# Side-chain changes in a nanobody modelled against axonemal dynein heavy chain 7

A protein surface that mixes nonpolar and charged side chains poses a problem of balance: a binder has to cover the former without leaving the latter buried and unpaired. The site considered here, formed by helices and a loop, was such a surface. It belonged to axonemal dynein heavy chain 7 from Takifugu, of which the sequence below may be a single domain.

Target sequence: MEEVREVVSTESIKPRECITDYDKYATLVSGEAEEDVKNFLSRPYTFQEILANIVHYQNLAEQIQYTSAEVVQYGMFEVQSHKLVNALVERTKDLQQKLTARILQDHQDINKKLCDEFENISRKMIIPSDMQELMELKEFINEVETTEMPVFHQRLLDSNKQLRFLMDSVSLSPSHLQLNAQTNQLFESLPPIFEKHKHIMNTTIEQYQSGMKGASPP

Starting nanobody: EVQLVESGGGTVQPGGSLRLSCEVSGTFFLIDFMGWDRQAPGKQRELVATILNNGELIYADSVKGRFAISRDKDKNTVYLEMNNLKPEDTAVYYCDVLVKLRRRGSQEFSWGQGTQVTVSS

The predicted pose of the binder on its target:
């Protein structure tokens, strides 16, 4: 602020025009952009909304660099302009990094929750000991397949979109990649488990219903 | 991680017999069920026989009275004795197992690579 002085009156119109151009970026100078990102992250958002924020700051950084190229041509605030441009670009990068770090954390949290949910479903897949338990398990599998599995699938699709962005944006740790692989493997393991249990249950029901047919006394 | 080693397949004439075996190894807490499925070319995989943790035996109708499933709990091995084999029994036979893992009580369902059974004159 103080570095952009009021030396406008003496000779160069380009420094004043440069200052006026940077008024478009006033939210970066004032700290309002940092507060906007903080407020955005403090409320519910979609992956598309957070990506739009990242793209916004990427575009802003490009605009700042384009404006800087024009100012350097005239040589007058060369040192001050470079420092100001560098500071503004660094702020956009810091904001982009904060948004990207949140996506990284969200991706990890989603996968961990999904793993816990898949493991909980697996633990409830108990071999029934009587007809009542069998019918309860049949109803449980039907509810999970019709109600929860489509939601899990959509959450995995969303997680995969986040992963694709992250792979292009940051270095992912082996443990983060391992969690992602584990989450997908657990999800893919559930349908074969459901099908096997349903086959066993249906065969068991048929045996109970036709017990006299299948158990011919000698 | 569970590993399955299948053996005992081969070629026999109609009316012949084969005995399949499958040893389950690796780290797990207990076996919920183990058994055999089969898949003929161009057909869907079907259950052949399953033995449950409580000792209950499940057979497909097409093999009842001809096939017998048994288990050696000490070796974690399942056997399928196949008698009076017919050409329609020709398929790849897969051992399968569902185990509970000690860690977190989660499950692992695994299949072997399969063993060919061919019944031809």
């Amino acid at each position: 602020m103080e570095e952009v002085r009021e030396v406008v009156s003496t000779e160069s119109i380009k420094p004043r025009e440069c200052i006026t151009d940077y008024d478009k970026y006033a939210t970066l100078v004032s700290g309002e952009a940092e507060e906007d990102v903080k407020n955005f992250l403090s409320r519910p958002y979609t992956f598309q909304e957070i990506l739009a924020n990242i793209v916004h700051y990427q575009n802003l950084a490009e605009q700042i660099q384009y404006t800087s190229a024009e100012v350097v041509q005239y040589g007058m605030f060369e040192v001050q302009s470079h420092k100001l441009v560098n500071a503004l670009v660094e702020r956009t990068k810091d904001l982009q990094q904060k948004l990207t770090a949140r996506i990284l954390q969200d991706h990890q949290d989603i996968n961990k929750k999904l793993c816990d949910e898949f493991e909980n479903i697996s633990r409830k897949m108990i071999i029934p000991s009587d007809m009542q338990e069998l019918m309860e398990l049949k109803e449980f599998i039907n509810e999970v397949e019709t109600t929860e599995m489509p939601v899990f699938h959509q959450r995995l699709l969303d997680s995969n979109k986040q992963l694709r962005f992250l792979m292009d944006s940051v270095s992912l740790s082996p443990s983060h990649l391992q969690l992602n692989a584990q989450t997908n493997q657990l999800f893919e393991s559930l349908p074969p488990i459901f099908e096997k249990h349903k086959h066993i249950m249906n065969t068991t029901i048929e045996q109970y219903q036709s017990g006299m047919k299948g158990a011919s006394p000698p | 991680e569970v590993q399955l080693v299948e053996s005992g397949g081969g070629t026999v004439q109609p009316g012949g017999s084969l005995r399949l075996s499958c040893e389950v190894s690796g780290t797990f807490f207990l076996i919920d069920f183990m058994g055999w499925d089969r898949q003929a070319p161009g057909k869907q995989r079907e259950l052949v026989a399953t033995i449950l943790n409580n000792g209950e035996l499940i057979y497909a109708d097409s093999v009842k009275g001809r096939f017998a499933i048994s288990r050696d709990k000490d070796k974690n091995t399942v056997y399928l004795e196949m008698n009076n084999l017919k050409p329609e029994d020709t398929a790849v036979y897969y051992c399968d197992v569902l185990v509970k893992l000690r860690r977190r009580g989660s499950q692992e369902f695994s299949w072997g690579q399969g063993t060919q059974v061919t019944v031809s004159s």

All structures and binding outcomes were computed, and none was confirmed by experiment. Residues were numbered sequentially along each chain, without an antibody numbering scheme. Each candidate was made from, and compared with, the best design so far, called the working design. The starting nanobody could not be placed reliably on the target.

## 1. L98F

L98F, in CDR3, was predicted to bind more tightly than the starting nanobody. A defined binding mode emerged, with the new ring against target I193 and H197. The larger aromatic surface plausibly helped seat the nanobody on this helix. The change was carried forward.

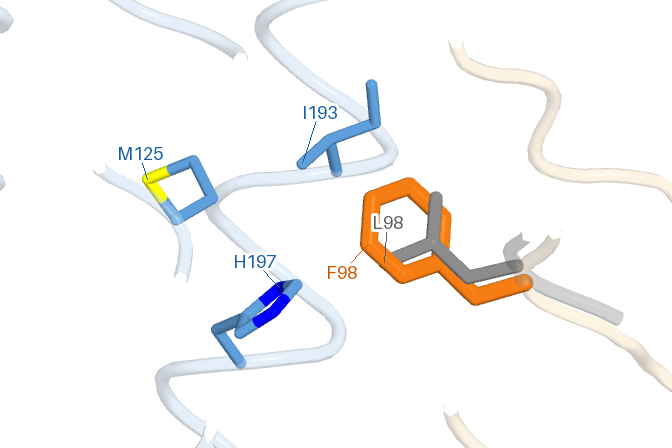
L98F near target M125, I193 and H197, with the old side chain gray, the new one orange and target residues blue, as in all close-ups. Dashes in these pictures mark polar contacts in a single prediction; the description keeps to bonds found in a majority of the models.

## 2. F109N

Binding was evaluated for F109N, in CDR3, which greatly weakened it in the prediction. The phenylalanine had rested on target P192, I193 and K196, whereas the variant had no dependable placement. A small polar amide probably made a poor cover for proline, isoleucine and the hydrocarbon stem of lysine. F109 was kept.

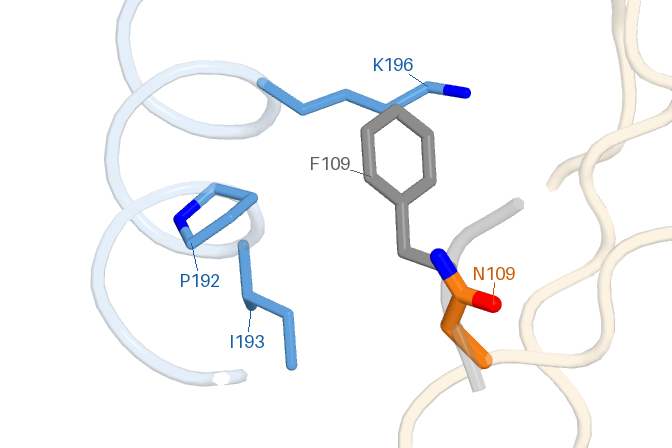
F109N beside target P192, I193 and K196.

## 3. L52D

The modelled interaction of the CDR2 variant L52D lost much strength against the working design. Leucine had lain against I127 in the target loop, and with aspartate the binding mode became uncertain. Stripping water from a carboxylate beside a nonpolar residue is costly, which may explain the loss. L52 was retained.

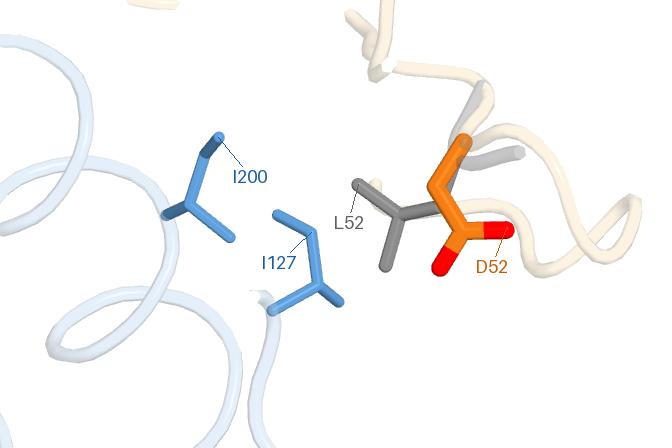
L52D laid onto the earlier design's pose, with target I127 and I200.

## 4. I58W

The I58W variant, also in CDR2, was expected to bind far worse than the working design. Isoleucine had contacted target T203, but the variant could not be positioned with confidence. The rigid indole may have been too bulky to fit against this helix, and the change was discarded.

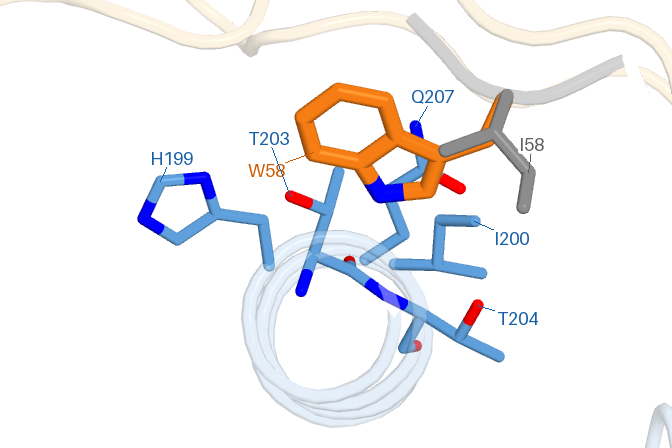
I58W laid onto the earlier design's pose, with target H199, I200, T203, T204 and Q207.

## 5. F33Y

F33Y, in CDR1, was flagged by the prediction as probably looser than the working design. The phenylalanine had bridged target loop residue I127 and helical residues K196, H197 and I200. Adding a hydroxyl left the complex poorly defined in this background, so no contacts were available to explain the loss. F33 stayed.

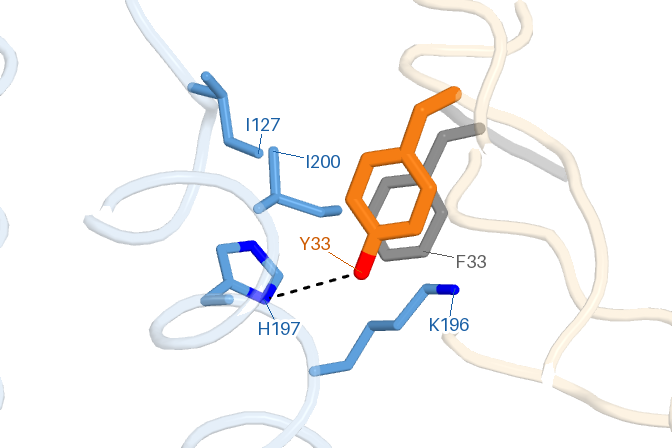
F33Y among target I127, K196, H197 and I200.

## 6. T50S

T50S, in CDR2, hurt predicted binding severely. Threonine had touched target I200, and the serine variant had no reliable binding mode. The missing methyl group may have supported that contact or the local shape of the nanobody, although the contacts alone did not explain so large an effect. T50 was kept.

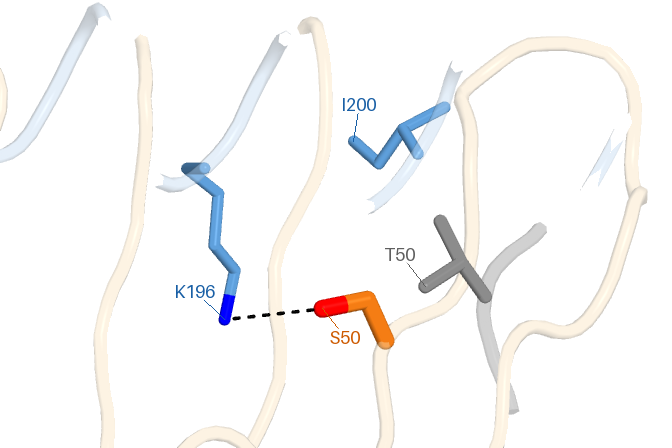
T50S near target K196 and I200.

## 7. F98S and Q107S

With F98S and Q107S, both in CDR3, the computed interaction kept about the same strength. Position 98 gave up its packing against target I193 and only grazed H197. Position 107, previously in slight contact with target S122, R123 and M125, formed a backbone hydrogen bond to S122. Gain and loss may have cancelled, but the effects could not be separated. Neither change was adopted.

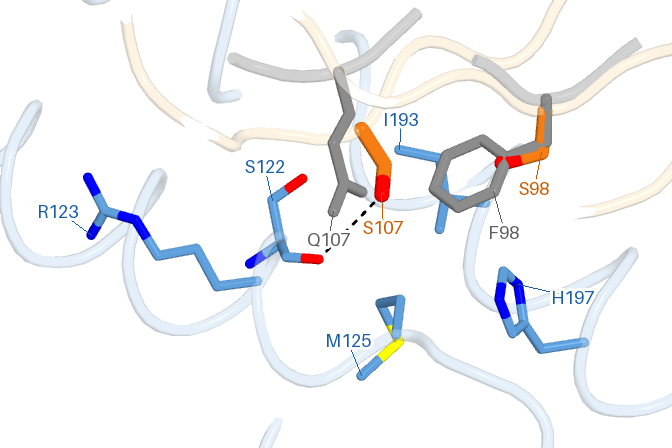
Q107S and F98S with target S122, R123, M125, I193 and H197.

## 8. F109L

When F109L was compared with the working design, its predicted binding was judged far better. Leucine met the same target residues as phenylalanine: P192, I193 and K196. Together with F109N, this suggested that the position needed a nonpolar side chain, and that a smaller, flexible one fitted better than a flat ring. The working design now carried L98F and F109L.

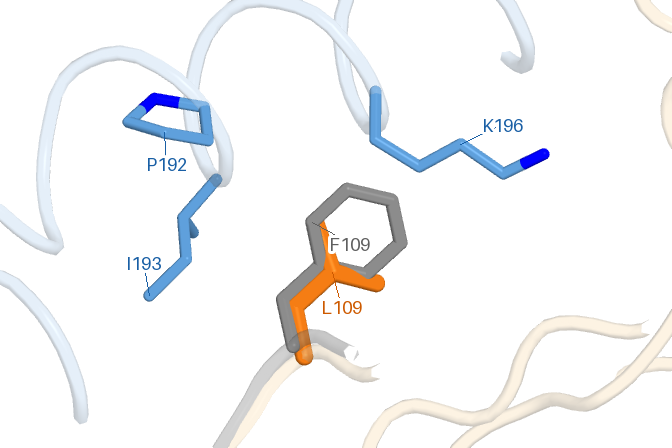
F109L beside target P192, I193 and K196.

## 9. T50R and R104H

T50R in CDR2 with R104H in CDR3 was predicted to bind much more loosely. The nanobody adopted a different pose. Its R50 left target I200 for a salt bridge with E49 and a hydrogen bond to the P44 backbone. Position 104, formerly brushing target E119 and R123, lay against K24 and Q63 and hydrogen-bonded to the latter. These polar contacts apparently did not compensate for the original interface. Neither change could be blamed alone, and both were dropped.

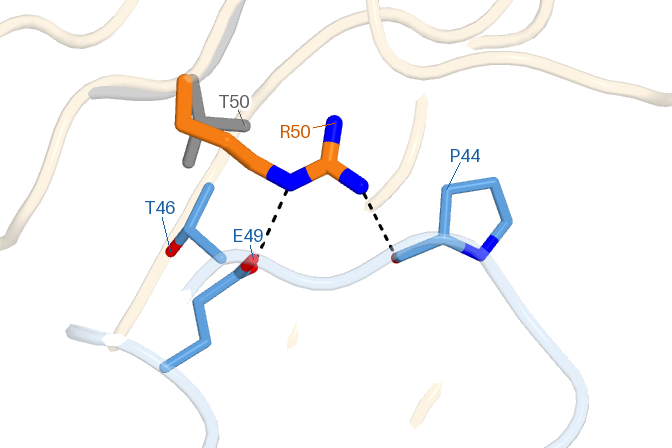
T50R with the old binder laid onto the new pose, showing target P44, T46 and E49.

## 10. Y59W and R104Y

Y59W in CDR2 with R104Y in CDR3 neither helped nor hurt computed binding appreciably. Position 59 exchanged glancing contacts with target T203 and Q207 for packing against S216. The new Y104 had no persistent partner, while binder S106 and Q107 settled against target E119 and R123, respectively. Contacts seemed to have been redistributed at the rim without net benefit, and the working design stood.

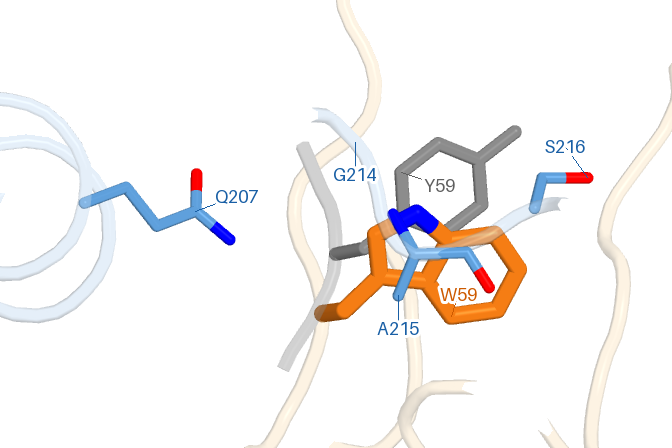
Y59W near target Q207, G214, A215 and S216.

## 11. R103K and G105L

The modelled interaction of the CDR3 variant with R103K and G105L held roughly its previous strength. Neither arginine nor lysine at 103 engaged the target steadily. Position 105 went from a light touch on target R123 to a backbone hydrogen bond with it, so the leucine side chain itself apparently added little. The pair was not retained.

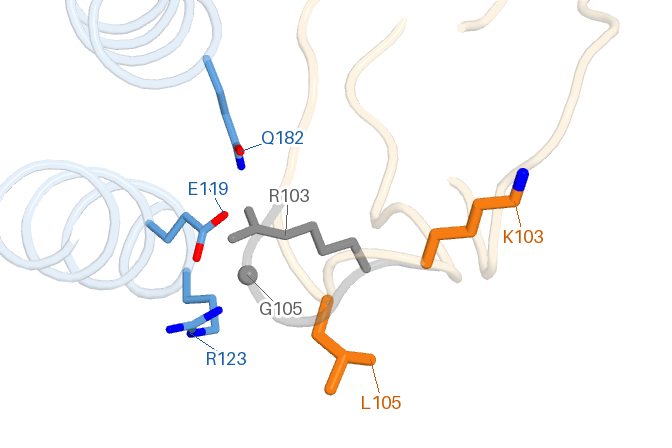
G105L and R103K with target E119, R123 and Q182.

## 12. F33I

The F33I variant was judged far worse in predicted binding. Where phenylalanine had spanned target I127, K196, H197 and I200, isoleucine gave no trustworthy placement. Hydrophobicity alone appeared insufficient here, perhaps because a short, branched side chain could not reach from loop to helix. F33 remained.

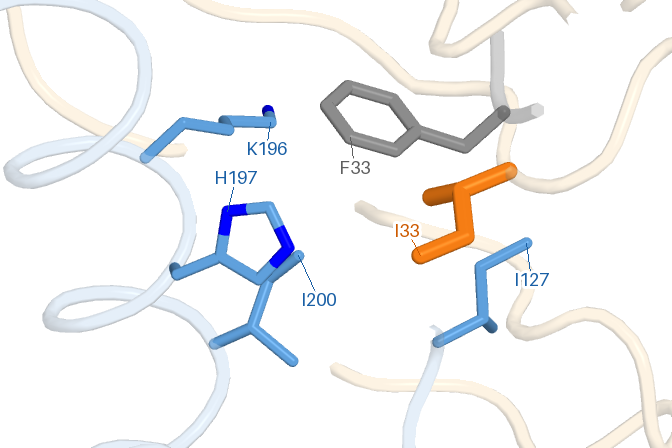
F33I among target I127, K196, H197 and I200.

## 13. L52N

L52N was flagged in the modelling as a probably looser binder. Asparagine only skimmed target I127, and binder T50 lost its contact with target I200. Since a neutral amide was also unfavorable, the L52D result probably reflected lost nonpolar packing as well as charge. Leucine was again kept.

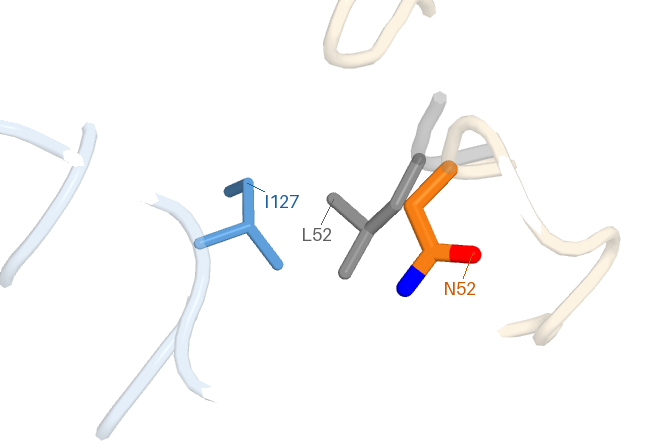
L52N next to target I127.

## 14. F33Y and S106V

Combining F33Y with S106V in CDR3 left predicted binding essentially unchanged. Tyrosine preserved the ring contacts with target I127, K196, H197 and I200 and added a hydrogen bond to H197. Binder V106 pressed more closely against target E119 than serine had, as did binder R104. The contrast with candidate 5 could have arisen from S106V or the intervening F109L, so tolerance of tyrosine seemed to depend on context. Neither change was carried forward.

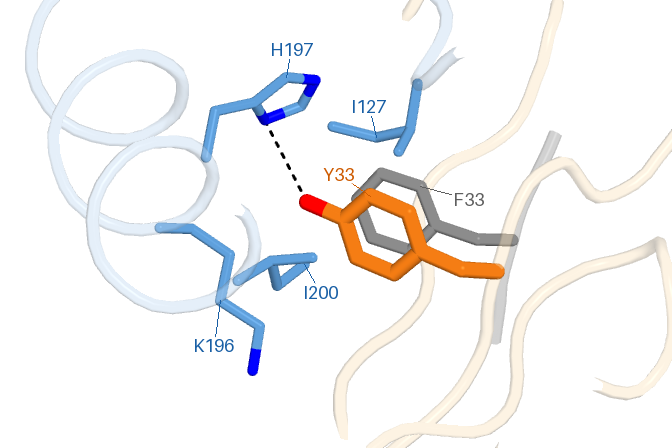
F33Y with target I127, K196, H197 and I200.

## 15. N54D and F98N

With N54D in CDR2 and F98N, the computed interaction retained about the strength of the working design. Aspartate turned a faint contact with target S129 into a hydrogen bond. Phenylalanine at 98 had covered target M125, I193 and H197, whereas asparagine only brushed I193 and H197. Elsewhere, binder I58 reached target T204, and binder K100 and Q107 hydrogen-bonded to target S122. As in candidate 7, new contacts may have offset the missing ring. The working design was unchanged.

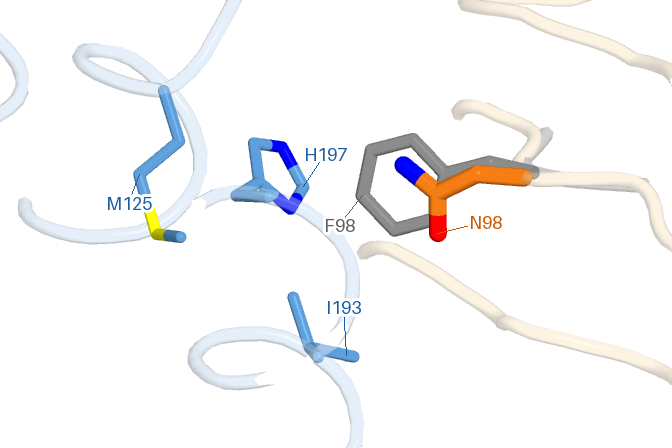
F98N near target M125, I193 and H197.

## 16. D32R and Q107N

The variant with D32R in CDR1 and Q107N was judged better in predicted binding. Position 32 remained marginal, grazing target I126 in addition to M125. Glutamine at 107 had been only loosely engaged, but the shorter asparagine nestled against target S122. It hydrogen-bonded to the backbones of S122 and M125, and its own backbone also bonded to S122. Binder S106 gained packing with target E119, while binder T50 lost target I200. The hydrogen bonds offered a plausible explanation, although neither change was tested alone. Both were kept.

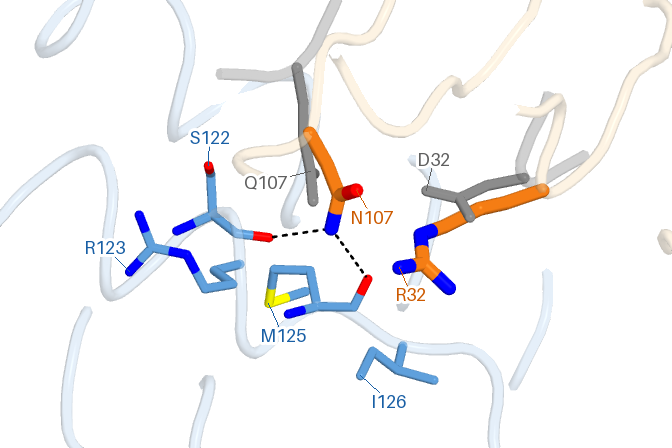
Q107N and D32R with target S122, R123, M125 and I126.

## The final design and the preferences of the site

The best design overall carried D32R, L98F, Q107N and F109L. Its predicted binding was far better than that of the start, with moderate confidence in the interface.

Final nanobody: EVQLVESGGGTVQPGGSLRLSCEVSGTFFLIRFMGWDRQAPGKQRELVATILNNGELIYADSVKGRFAISRDKDKNTVYLEMNNLKPEDTAVYYCDVFVKLRRRGSNELSWGQGTQVTVSS

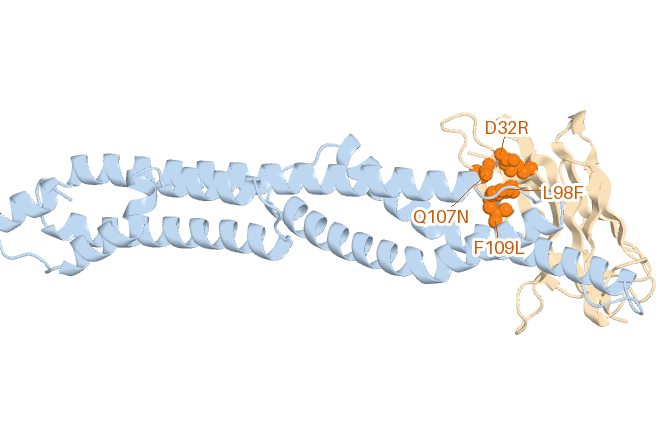
The final complex, with the target pale blue, the binder pale orange and side chains that differ from the start as orange spheres.

The predictions favored a largely nonpolar center. This comprised an aromatic ring at binder position 33 between target I127 and the K196–I200 stretch, leucine at 52 against target I127, and leucine at 109 over target P192, I193 and K196. Phenylalanine at 98 improved on leucine, although small polar residues were tolerated there alongside other changes. Isoleucine at 58 and threonine at 50 were best left alone, even though the final T50 no longer packed against target I200.

Polar groups complemented this center. In the final model, binder D37 and D96 formed salt bridges with target K196, though neither was varied. Binder R104 paired with target E119, and the short amide of binder N107 bonded to the target backbone at S122 and M125.

The predictions disfavored polar side chains at binder positions 52 and 109, loss of the ring at 33, tryptophan at 58, and serine at 50, as well as arginine at 50 combined with histidine at 104. They favored close-fitting side chains over added bulk or extra contacts at the rim.